The target was the co-chaperonin GroES from a Planctomycetota bacterium, possibly a single domain of it; GroES proteins act as the lid on the GroEL folding chamber. The binder was a 91-residue minibinder. Both chains are given here as they stood before any substitution.

Target, GroES: MAKTAKIAFTPIEDRVLVQPVAAETVSASGIVLPDSAQEAPNRGQVVAAGPGRRNKDGSRAEMPVAVGDEVIYGPYAGAKVELNGVEYKILRADEILAKLG

Binder, starting design: SNMEKLIELVKEMIAEFKEMIENGEEPYDELLAEYYEEAEEEGFTDFEEMIEEASEVLEENENMSSEEKKIHMIMFVSVAEDFVKELEANQ

Modelled complex:
């Protein structure tokens, strides 16, 4: 079972915490295509998601993603953070490009 | 104006929290409470509610590690920055 969703708190507003999927695939020969890999969008799994932005009328905007979803986001999106030696990304909901599956 | 006063107050909070993030300081919940009281006294309801949401996370998760609190602070600052941008766009 993959280790996921061990964050103690719920993000606020439309913030999402994503654990990047290890994108490095190094064959037994060690050949990696850095240029093509650098151009690909980043992938990650949502480990925590907020309730949505508050609208002017007090209601919450719908979140496009939920905990457990795999998402694609831009290569420079978000802020990197570390928790217990594991790297995560803090993203706005609108920085998510696609949901996989 | 009240709008300018609100913008200045939120920017002051953002700057203070960014300094805490950089220095690794710990009294986040106390500082949130101080800004909540000021927002309440001034009648800045949207700011008051934003702070209350952040405070509820801390109250509901009393066992947050220092690393988790830092992540929460970074998220809150990011939300506060968006709030200021919206206010400035409305001026």
């Amino acid at each position: 079972m993959a280790k996921t969703a061990k964050i103690a708190f719920t993000p606020i507003e439309d913030r999402v915490l994503v654990q990047p999927v290890a994108a490095e695939t190094v064959s037994a020969s060690g050949i990696v295509l850095p240029d093509s890999a650098q151009e690909a969008p980043n992938r990650g799994q949502v480990v925590a998601a907020g309730p949505g932005r508050r609208n002017k009328d007090g209601s919450r905007a719908e979140m496009p993603v939920a905990v457990g979803d795999e998402v694609i986001y831009g290569p420079y999106a978000g802020a990197k953070v570390e928790l217990n030696g594991v790297e995560y990304k803090i993203l706005r909901a609108d920085e998510i490009l696609a949901k996989l599956g | 104006s009240n709008m300018e006063k609100l913008i200045e107050l939120v920017k002051e909070m953002i700057a203070e929290f960014k300094e805490m993030i950089e220095n690794g300081e710990e009294p986040y919940d106390e500082l949130l409470a101080e800004y909540y009281e000021e927002a309440e006294e001034e009648g800045f309801t949207d700011f008051e509610e934003m702070i209350e949401e952040a405070s509820e996370v801390l109250e509901e998760n009393e066992n947050m590690s220092s690393e988790e609190k830092k992540i929460h602070m970074i998220m809150f600052v990011s939300v506060a920055e968006d709030f200021v941008k919206e206010l400035e766009a409305n001026q």

The starting design was modelled with two of its helices and the loop between them against the target. From helix 3, Glu53 and Val57 faced the target; from the loop, Asn61 and Met64; from helix 4, a long row running from Glu67 to Glu86. The target's side of the interface mixed greasy and charged surface. Phe9, Pro11 and Ile12 lay in a loop, Leu17, Val81, Leu83 and Ile90 in strands, and around them stood Glu13 and the arginines Arg15, Arg53, Arg54, Arg60 and Arg92. Binder Ile71 and Met75 lay over the greasy part, while binder Asp82 and Glu86 paired with arginines. Every structure and every outcome described here was computed from predicted interfaces; none was measured in the laboratory. Each mutant was compared with the best design up to that point, called the reference, which at first was the starting design.

The first mutant carried I71K, in the middle of helix 4. Per the model, binding after I71K moved sharply downward relative to the reference, which was kept. Ile71 had lain against target Phe9, Val81, Leu83 and Ile90, a wholly nonpolar setting. The model could not place Lys71 with confidence. A likely reason is that a charged side chain gains nothing from such greasy neighbours.

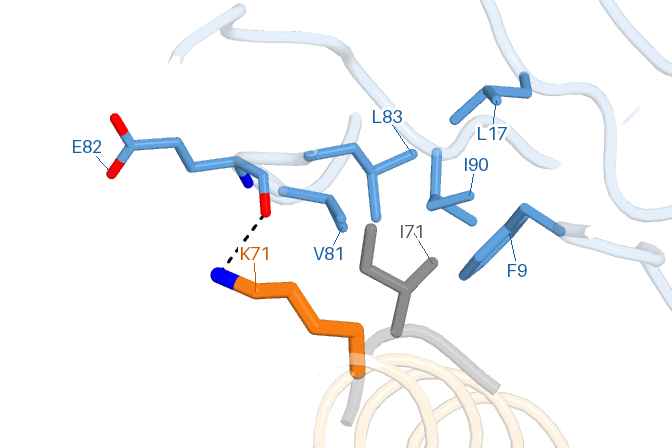
I71K, with the old side chain in gray, the new one in orange and target residues including Phe9, Val81, Leu83 and Ile90 in blue. Dashes in these pictures mark polar contacts in a single prediction; the discussion ignores those that don't recur across predictions.

The second mutant carried V79E, two helical turns further along helix 4. As a result of V79E, predicted affinity decreased by a large margin, and the reference stayed as it was. Val79 had touched target Ile12, Glu13 and Arg15. Glu79 kept the first two but lost Arg15, and its negative charge now sat close to that of Glu13. Repulsion between the two acids probably contributed.

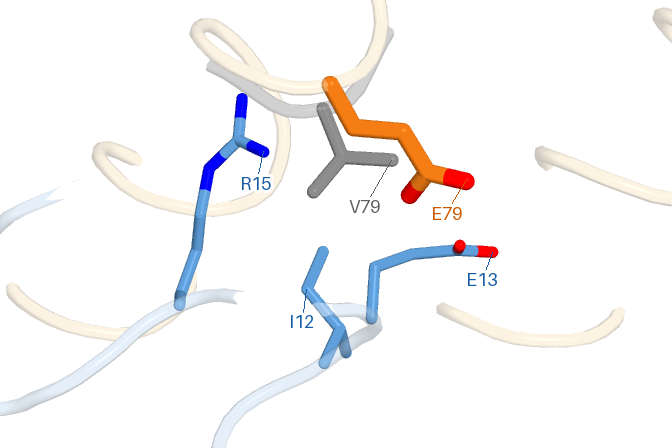
V79E, drawn with target residues Ile12, Glu13 and Arg15.

The third mutant paired E53D, in helix 3, with E68Y, in helix 4. With both substitutions on board, the binder's engagement with the target was likely to be impaired, plainly though not drastically, and the pair was dropped. Glu53 had touched target Ile12, hydrogen-bonded to the backbone of Glu13 and formed a salt bridge with Arg60. Asp53 reached both Arg54 and Arg60 but lost Ile12 and the hydrogen bond. Tyr68 still covered target Phe9 and Leu83 and now met Ala8, but lacked the hydrogen bond that Glu68 had made to the backbone of Ala8. The lost hydrogen bonds may explain the result, but the two changes could not be separated.

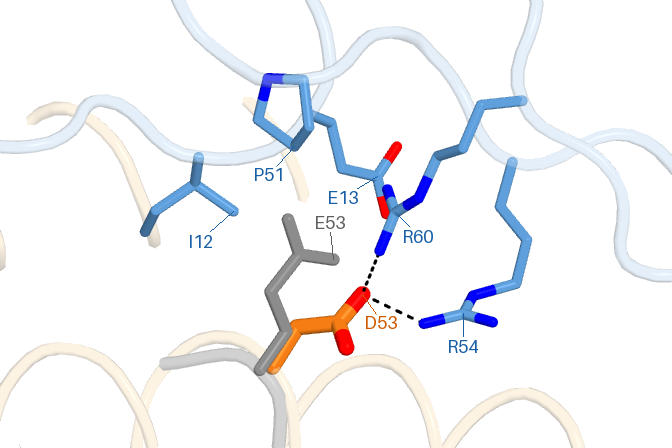
E53D, drawn with target residues including Ile12, Glu13, Arg54 and Arg60.

The fourth mutant combined M64Q, in the loop, with E67K, at the start of helix 4. M64Q and E67K on the target: a probable impairment, and a large one, so neither was carried forward. Met64 had rested on target Phe9, whereas Gln64 made only slight contact with Ala8 and Phe9. Lys67 stayed against target Leu83 but lost the hydrogen bond Glu67 had made to the backbone of Asn84. Binder Glu68 also came away from Phe9. A polar side chain is probably a poorer partner for Phe9 than methionine, though the share owed to each substitution remained unknown.

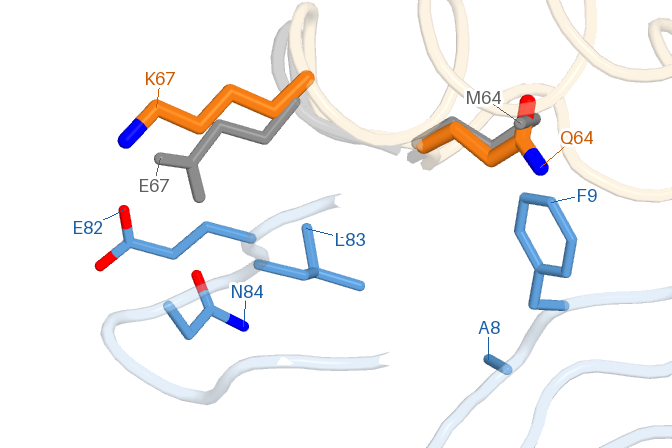
M64Q and E67K, drawn with target residues including Phe9, Leu83 and Asn84.

The fifth mutant tested position 67 alone, with E67L. Per the model, binding after E67L moved downward relative to the reference, which again stood. Leu67 kept the contact with target Leu83, but it could not form the side-chain hydrogen bond to the backbone of Asn84. Since that bond was the only listed contact to disappear, its loss is the likeliest reason for the predicted drop. Greasy contact with Leu83 did not make up for it.

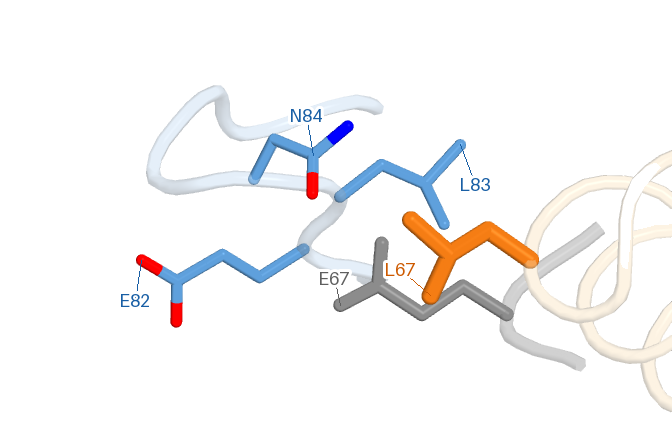
E67L, drawn with target residues Glu82, Leu83 and Asn84.

The sixth mutant carried E68D and V79N, both in helix 4. As a result of the two substitutions, predicted affinity decreased greatly, and the reference was unchanged. Glu68 had hydrogen-bonded to the backbone of target Ala8 and lain against Phe9 and Leu83; Val79 had covered Ile12, Glu13 and Arg15. Neither Asp68 nor Asn79 was given a reliable position by the model. Both replacements are short and polar, and may have been unable to restore those contacts. Which of them did more harm could not be told.

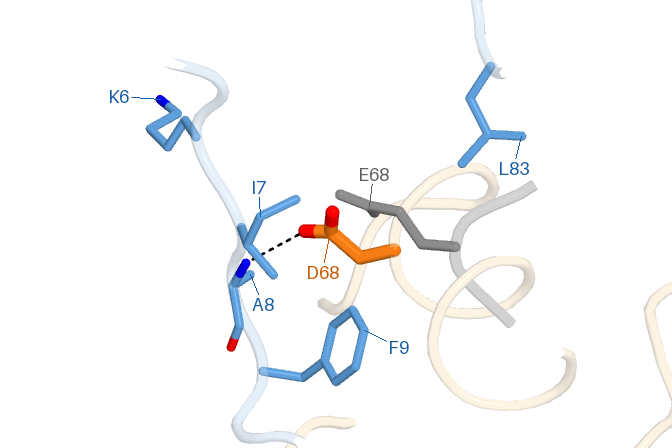
E68D, drawn with target residues including Ala8, Phe9 and Leu83.

The seventh mutant returned to position 79 with V79Q. Once the binder took on V79Q, its engagement with the target was likely to be impaired, by a plain margin, and valine was retained. Gln79 kept target Ile12 and Glu13 and even gained a hydrogen bond to Glu13, but it left Arg15. Elsewhere, binder Glu53 lost its contact with Ile12 and its hydrogen bond to the backbone of Glu13, although binder Asp82 gained a salt bridge with Arg53. Swapping a nonpolar side chain for a polar one beside Ile12 was probably unfavourable, as it may also have been for glutamate and asparagine.

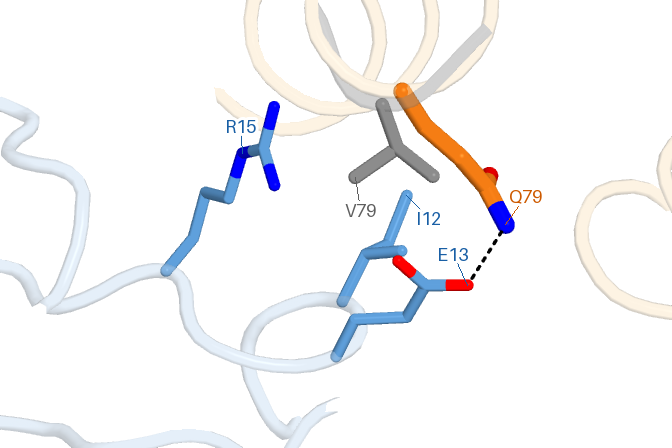
V79Q, drawn with target residues Ile12, Glu13 and Arg15.

The eighth mutant carried E53W in helix 3. E53W on the target: a probable impairment of plain size, and the reference held its place. Trp53 still lay against target Ile12, but the hydrogen bond to the backbone of Glu13 and the salt bridge with Arg60 were both gone. Binder Asn61 and Glu68 also lost their contacts with Phe9. The large, uncharged ring system could not replace what glutamate's charge had supplied, which probably accounts for much of the decline.

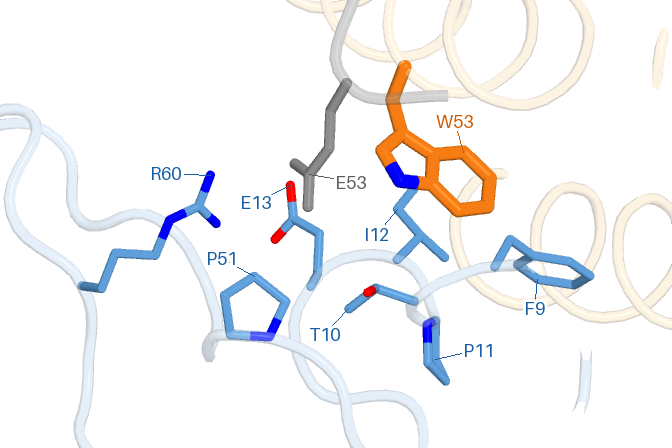
E53W, drawn with target residues including Ile12, Glu13 and Arg60.

The ninth mutant carried E49Q, one helical turn before position 53. Per the model, binding after E49Q moved neither up nor down relative to the reference, and glutamate was kept. Glu49 had brushed only lightly against target Arg54, and Gln49 did the same. With so little contact on either side of the change, removing the negative charge probably had little to disturb.

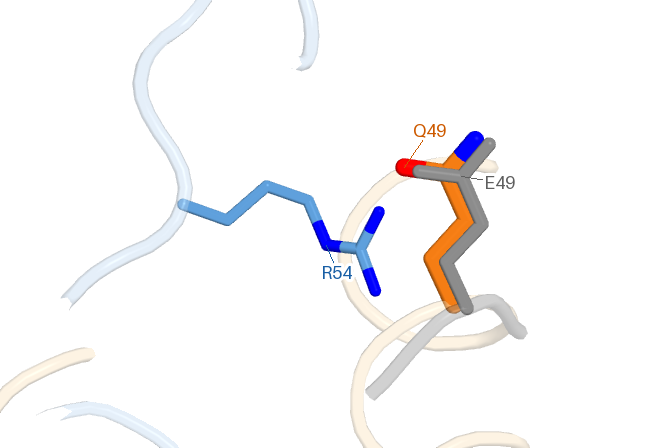
E49Q, drawn with target residue Arg54.

The tenth mutant combined H72Y and M75F, both in helix 4. As a result of the pair, predicted affinity decreased, and neither substitution was adopted. Tyr72 kept His72's contact with target Phe9 and added Ile12. Phe75 kept all of Met75's contacts, with Phe9, Pro11, Arg15, Leu17 and Ile90, and added Val16. Yet binder Glu53 lost its hydrogen bond to the backbone of Glu13, and binder Asn61 its contact with Phe9. Two added rings may have been more bulk than the interface could absorb, but the pair left the blame undivided.

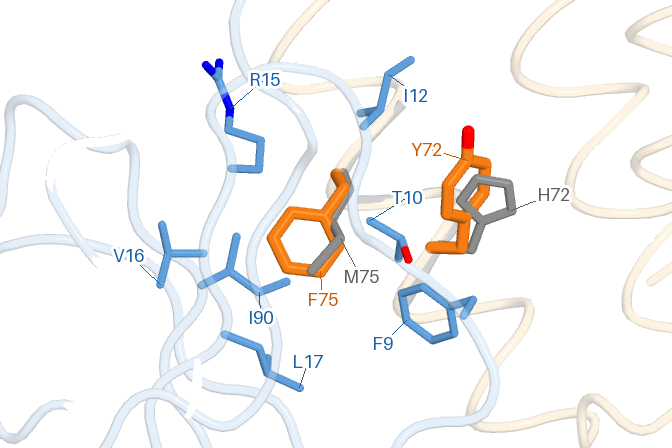
H72Y and M75F, drawn with target residues including Phe9, Ile12, Val16 and Leu17.

The eleventh mutant carried F76L, also in helix 4. With F76L in place, the binder's engagement with the target was likely to be enhanced, by a plain margin, and this mutant became the new reference. Phe76 had touched target Ile12, and Leu76 touched it too, so the listed contacts do not explain the gain. The smaller leucine may simply have fitted better beside Ile12.

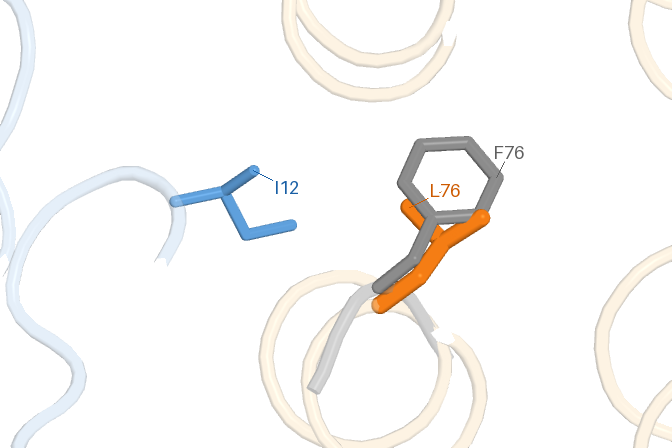
F76L, drawn with target residue Ile12.

The twelfth mutant added P27G, in a loop, and H72L, in helix 4, to the reference. P27G and H72L on the target: a probable improvement, again plain in size, and both were carried forward alongside F76L. Position 27 had no lasting contact with the target before or after. Leu72 covered target Phe9 as His72 had done, while binder Asp82 lost its salt bridge with Arg92. A nonpolar leucine suits an aromatic neighbour, which may have helped, but the effect of P27G was never isolated.

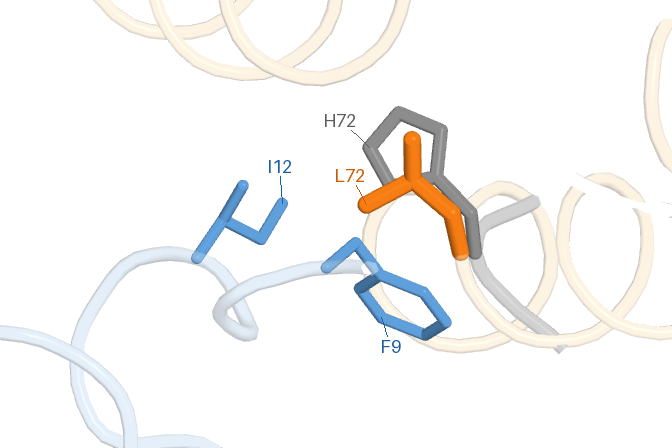
H72L, drawn with target residues Phe9 and Ile12.

The thirteenth mutant carried M50I, in helix 3, and E62P, in the loop. Per the model, binding after these substitutions stayed level with the reference, which was retained. Neither position had a lasting target contact in either form. The even result was consistent with changes made away from the interface.

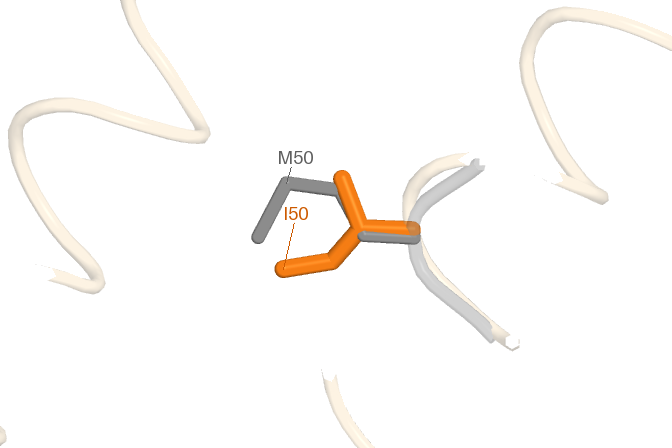
M50I, with no target residue close enough to be drawn.

The fourteenth mutant carried E68M and I71Y, neighbours one turn apart on helix 4. As a result of the two, predicted affinity decreased by a large margin, and the reference survived. Met68 touched target Ala8 and Phe9 but gave up Leu83 and the hydrogen bond to the backbone of Ala8. Tyr71 met Val81, Glu82 and Leu83 and gained a hydrogen bond to the backbone of Glu82, but lost Phe9 and Ile90. Around them, binder Glu67 lost its hydrogen bond to Asn84, Ile74 its contact with Ile90, and Met75 its contact with Leu17. The bulkier tyrosine may have disturbed its surroundings, though E68M could have shared in the damage.

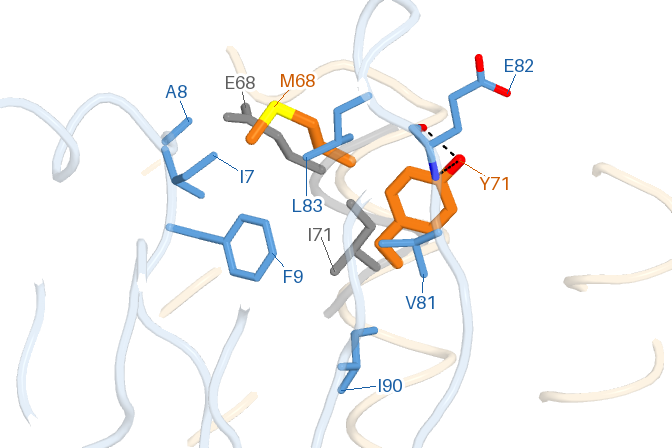
E68M and I71Y, drawn with target residues including Ala8, Phe9, Leu83 and Ile90.

The fifteenth mutant tried E62P again, now with F83Y in helix 4. Taking on both, the binder was likely to have its engagement with the target preserved, and the reference did not change. Neither residue had a lasting target contact before or after substitution, which probably explains the lack of any clear effect.

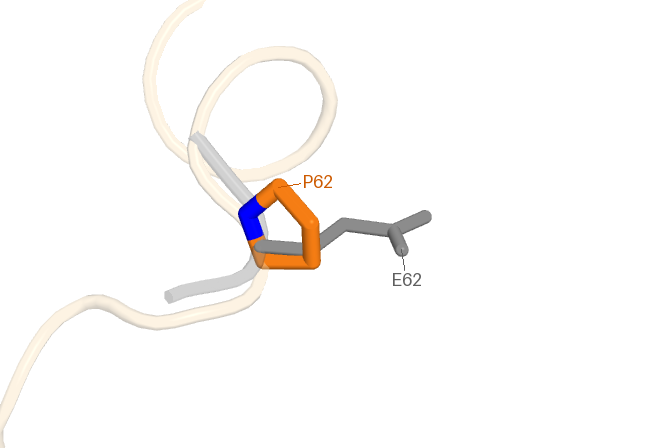
E62P, with no target residue close enough to be drawn.

The sixteenth mutant carried M75Y in helix 4. M75Y on the target: a probable impairment, and a large one, so methionine stayed. This was surprising from the contacts alone. Tyr75 kept target Phe9, Pro11, Arg15, Leu17 and Ile90, added Val16, and formed hydrogen bonds to the backbones of Val16 and Leu17. The one listed loss was binder Ile71's contact with Ile90. The contacts do not account for so large a drop; the stiffer, bulkier ring may have carried a cost they do not show.

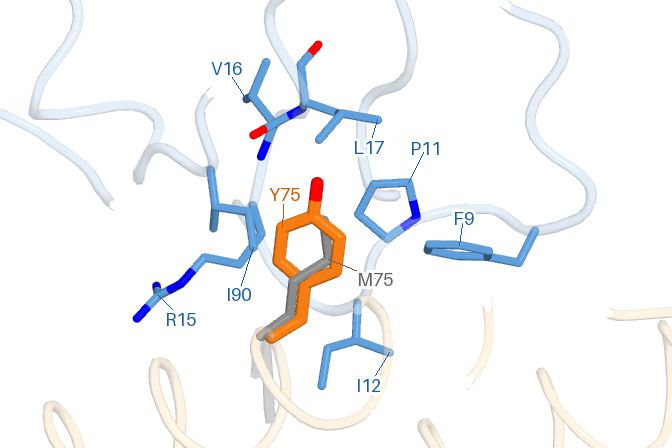
M75Y, drawn with target residues including Phe9, Val16, Leu17 and Ile90.

The seventeenth mutant carried E53V in helix 3. Per the model, binding after E53V moved downward relative to the reference, and glutamate was kept once more. Val53 still touched target Ile12, but the hydrogen bond to the backbone of Glu13 and the salt bridge with Arg60 disappeared. New contacts from binder Asn61 to Ala8 and from Met75 to Ile12 did not compensate. The loss of glutamate's polar interactions is the likely reason, even though valine also removed a negative charge from beside Glu13.

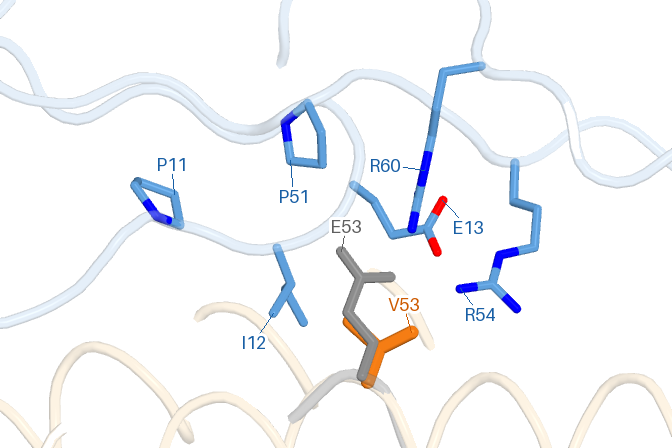
E53V, drawn with target residues including Ile12, Glu13, Arg54 and Arg60.

The eighteenth mutant carried E49D. As a result of E49D, predicted affinity held, and the reference was left as it was. In this reference, Glu49 touched target Arg54 and formed a salt bridge with it; the shorter Asp49 kept the contact but not the salt bridge. That pairing was therefore probably worth little to the predicted binding.

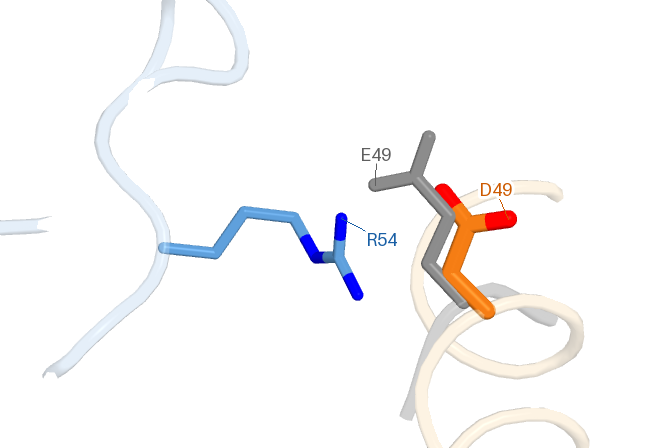
E49D, drawn with target residue Arg54.

The best design overall was thus the reference set by the twelfth mutant, which differed from the starting design by P27G, H72L and F76L. It was predicted to bind better than the start, with a confidently modelled interface.

Binder, final design: SNMEKLIELVKEMIAEFKEMIENGEEGYDELLAEYYEEAEEEGFTDFEEMIEEASEVLEENENMSSEEKKILMIMLVSVAEDFVKELEANQ

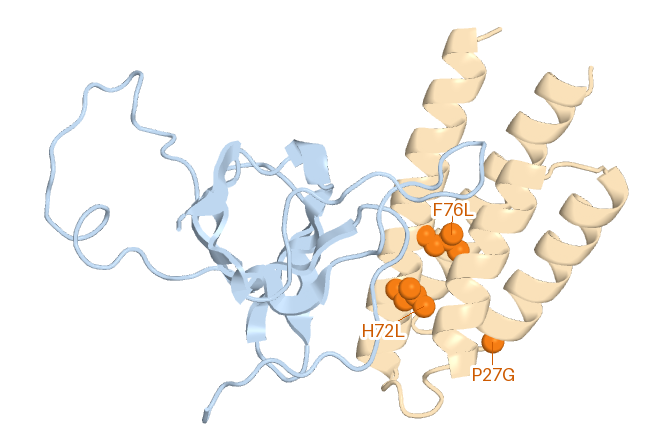
The whole final complex, with the target in pale blue, the binder in pale orange and the side chains that differ from the start as orange spheres.

Taken together, the predictions favored a binder that laid a nonpolar helix face over this target and held its edges with well-placed acids. At position 71, isoleucine suited the pocket of Phe9, Val81, Leu83 and Ile90: lysine was far worse, and tyrosine fared badly in a pair. At 75, methionine was preferred; tyrosine alone was far worse despite extra contacts, and phenylalanine was in a losing pair. Position 79, facing Ile12, called for a nonpolar side chain such as valine, since glutamate and glutamine each lowered predicted binding alone and asparagine did so in company. Leucine at 76 was favored over phenylalanine. Leucine at 72 and methionine at 64 were plausible choices against Phe9, but the evidence for both came from paired substitutions.

The acids mattered for more than their charge. Glu53 and Glu67 reached the backbones of Glu13 and Asn84, and every replacement tried at either position lost that hydrogen bond and was predicted to bind less well. Glu68 seemed to play the same part at Ala8, though it was only ever changed alongside another residue. Position 49, by contrast, tolerated both glutamine and aspartate. What the predictions advised against was charge in the greasy centre, a new acid beside Glu13, added aromatic bulk along the middle of helix 4, and trading a backbone hydrogen bond for greasy contact. They also warned that a longer list of contacts does not guarantee a better binder.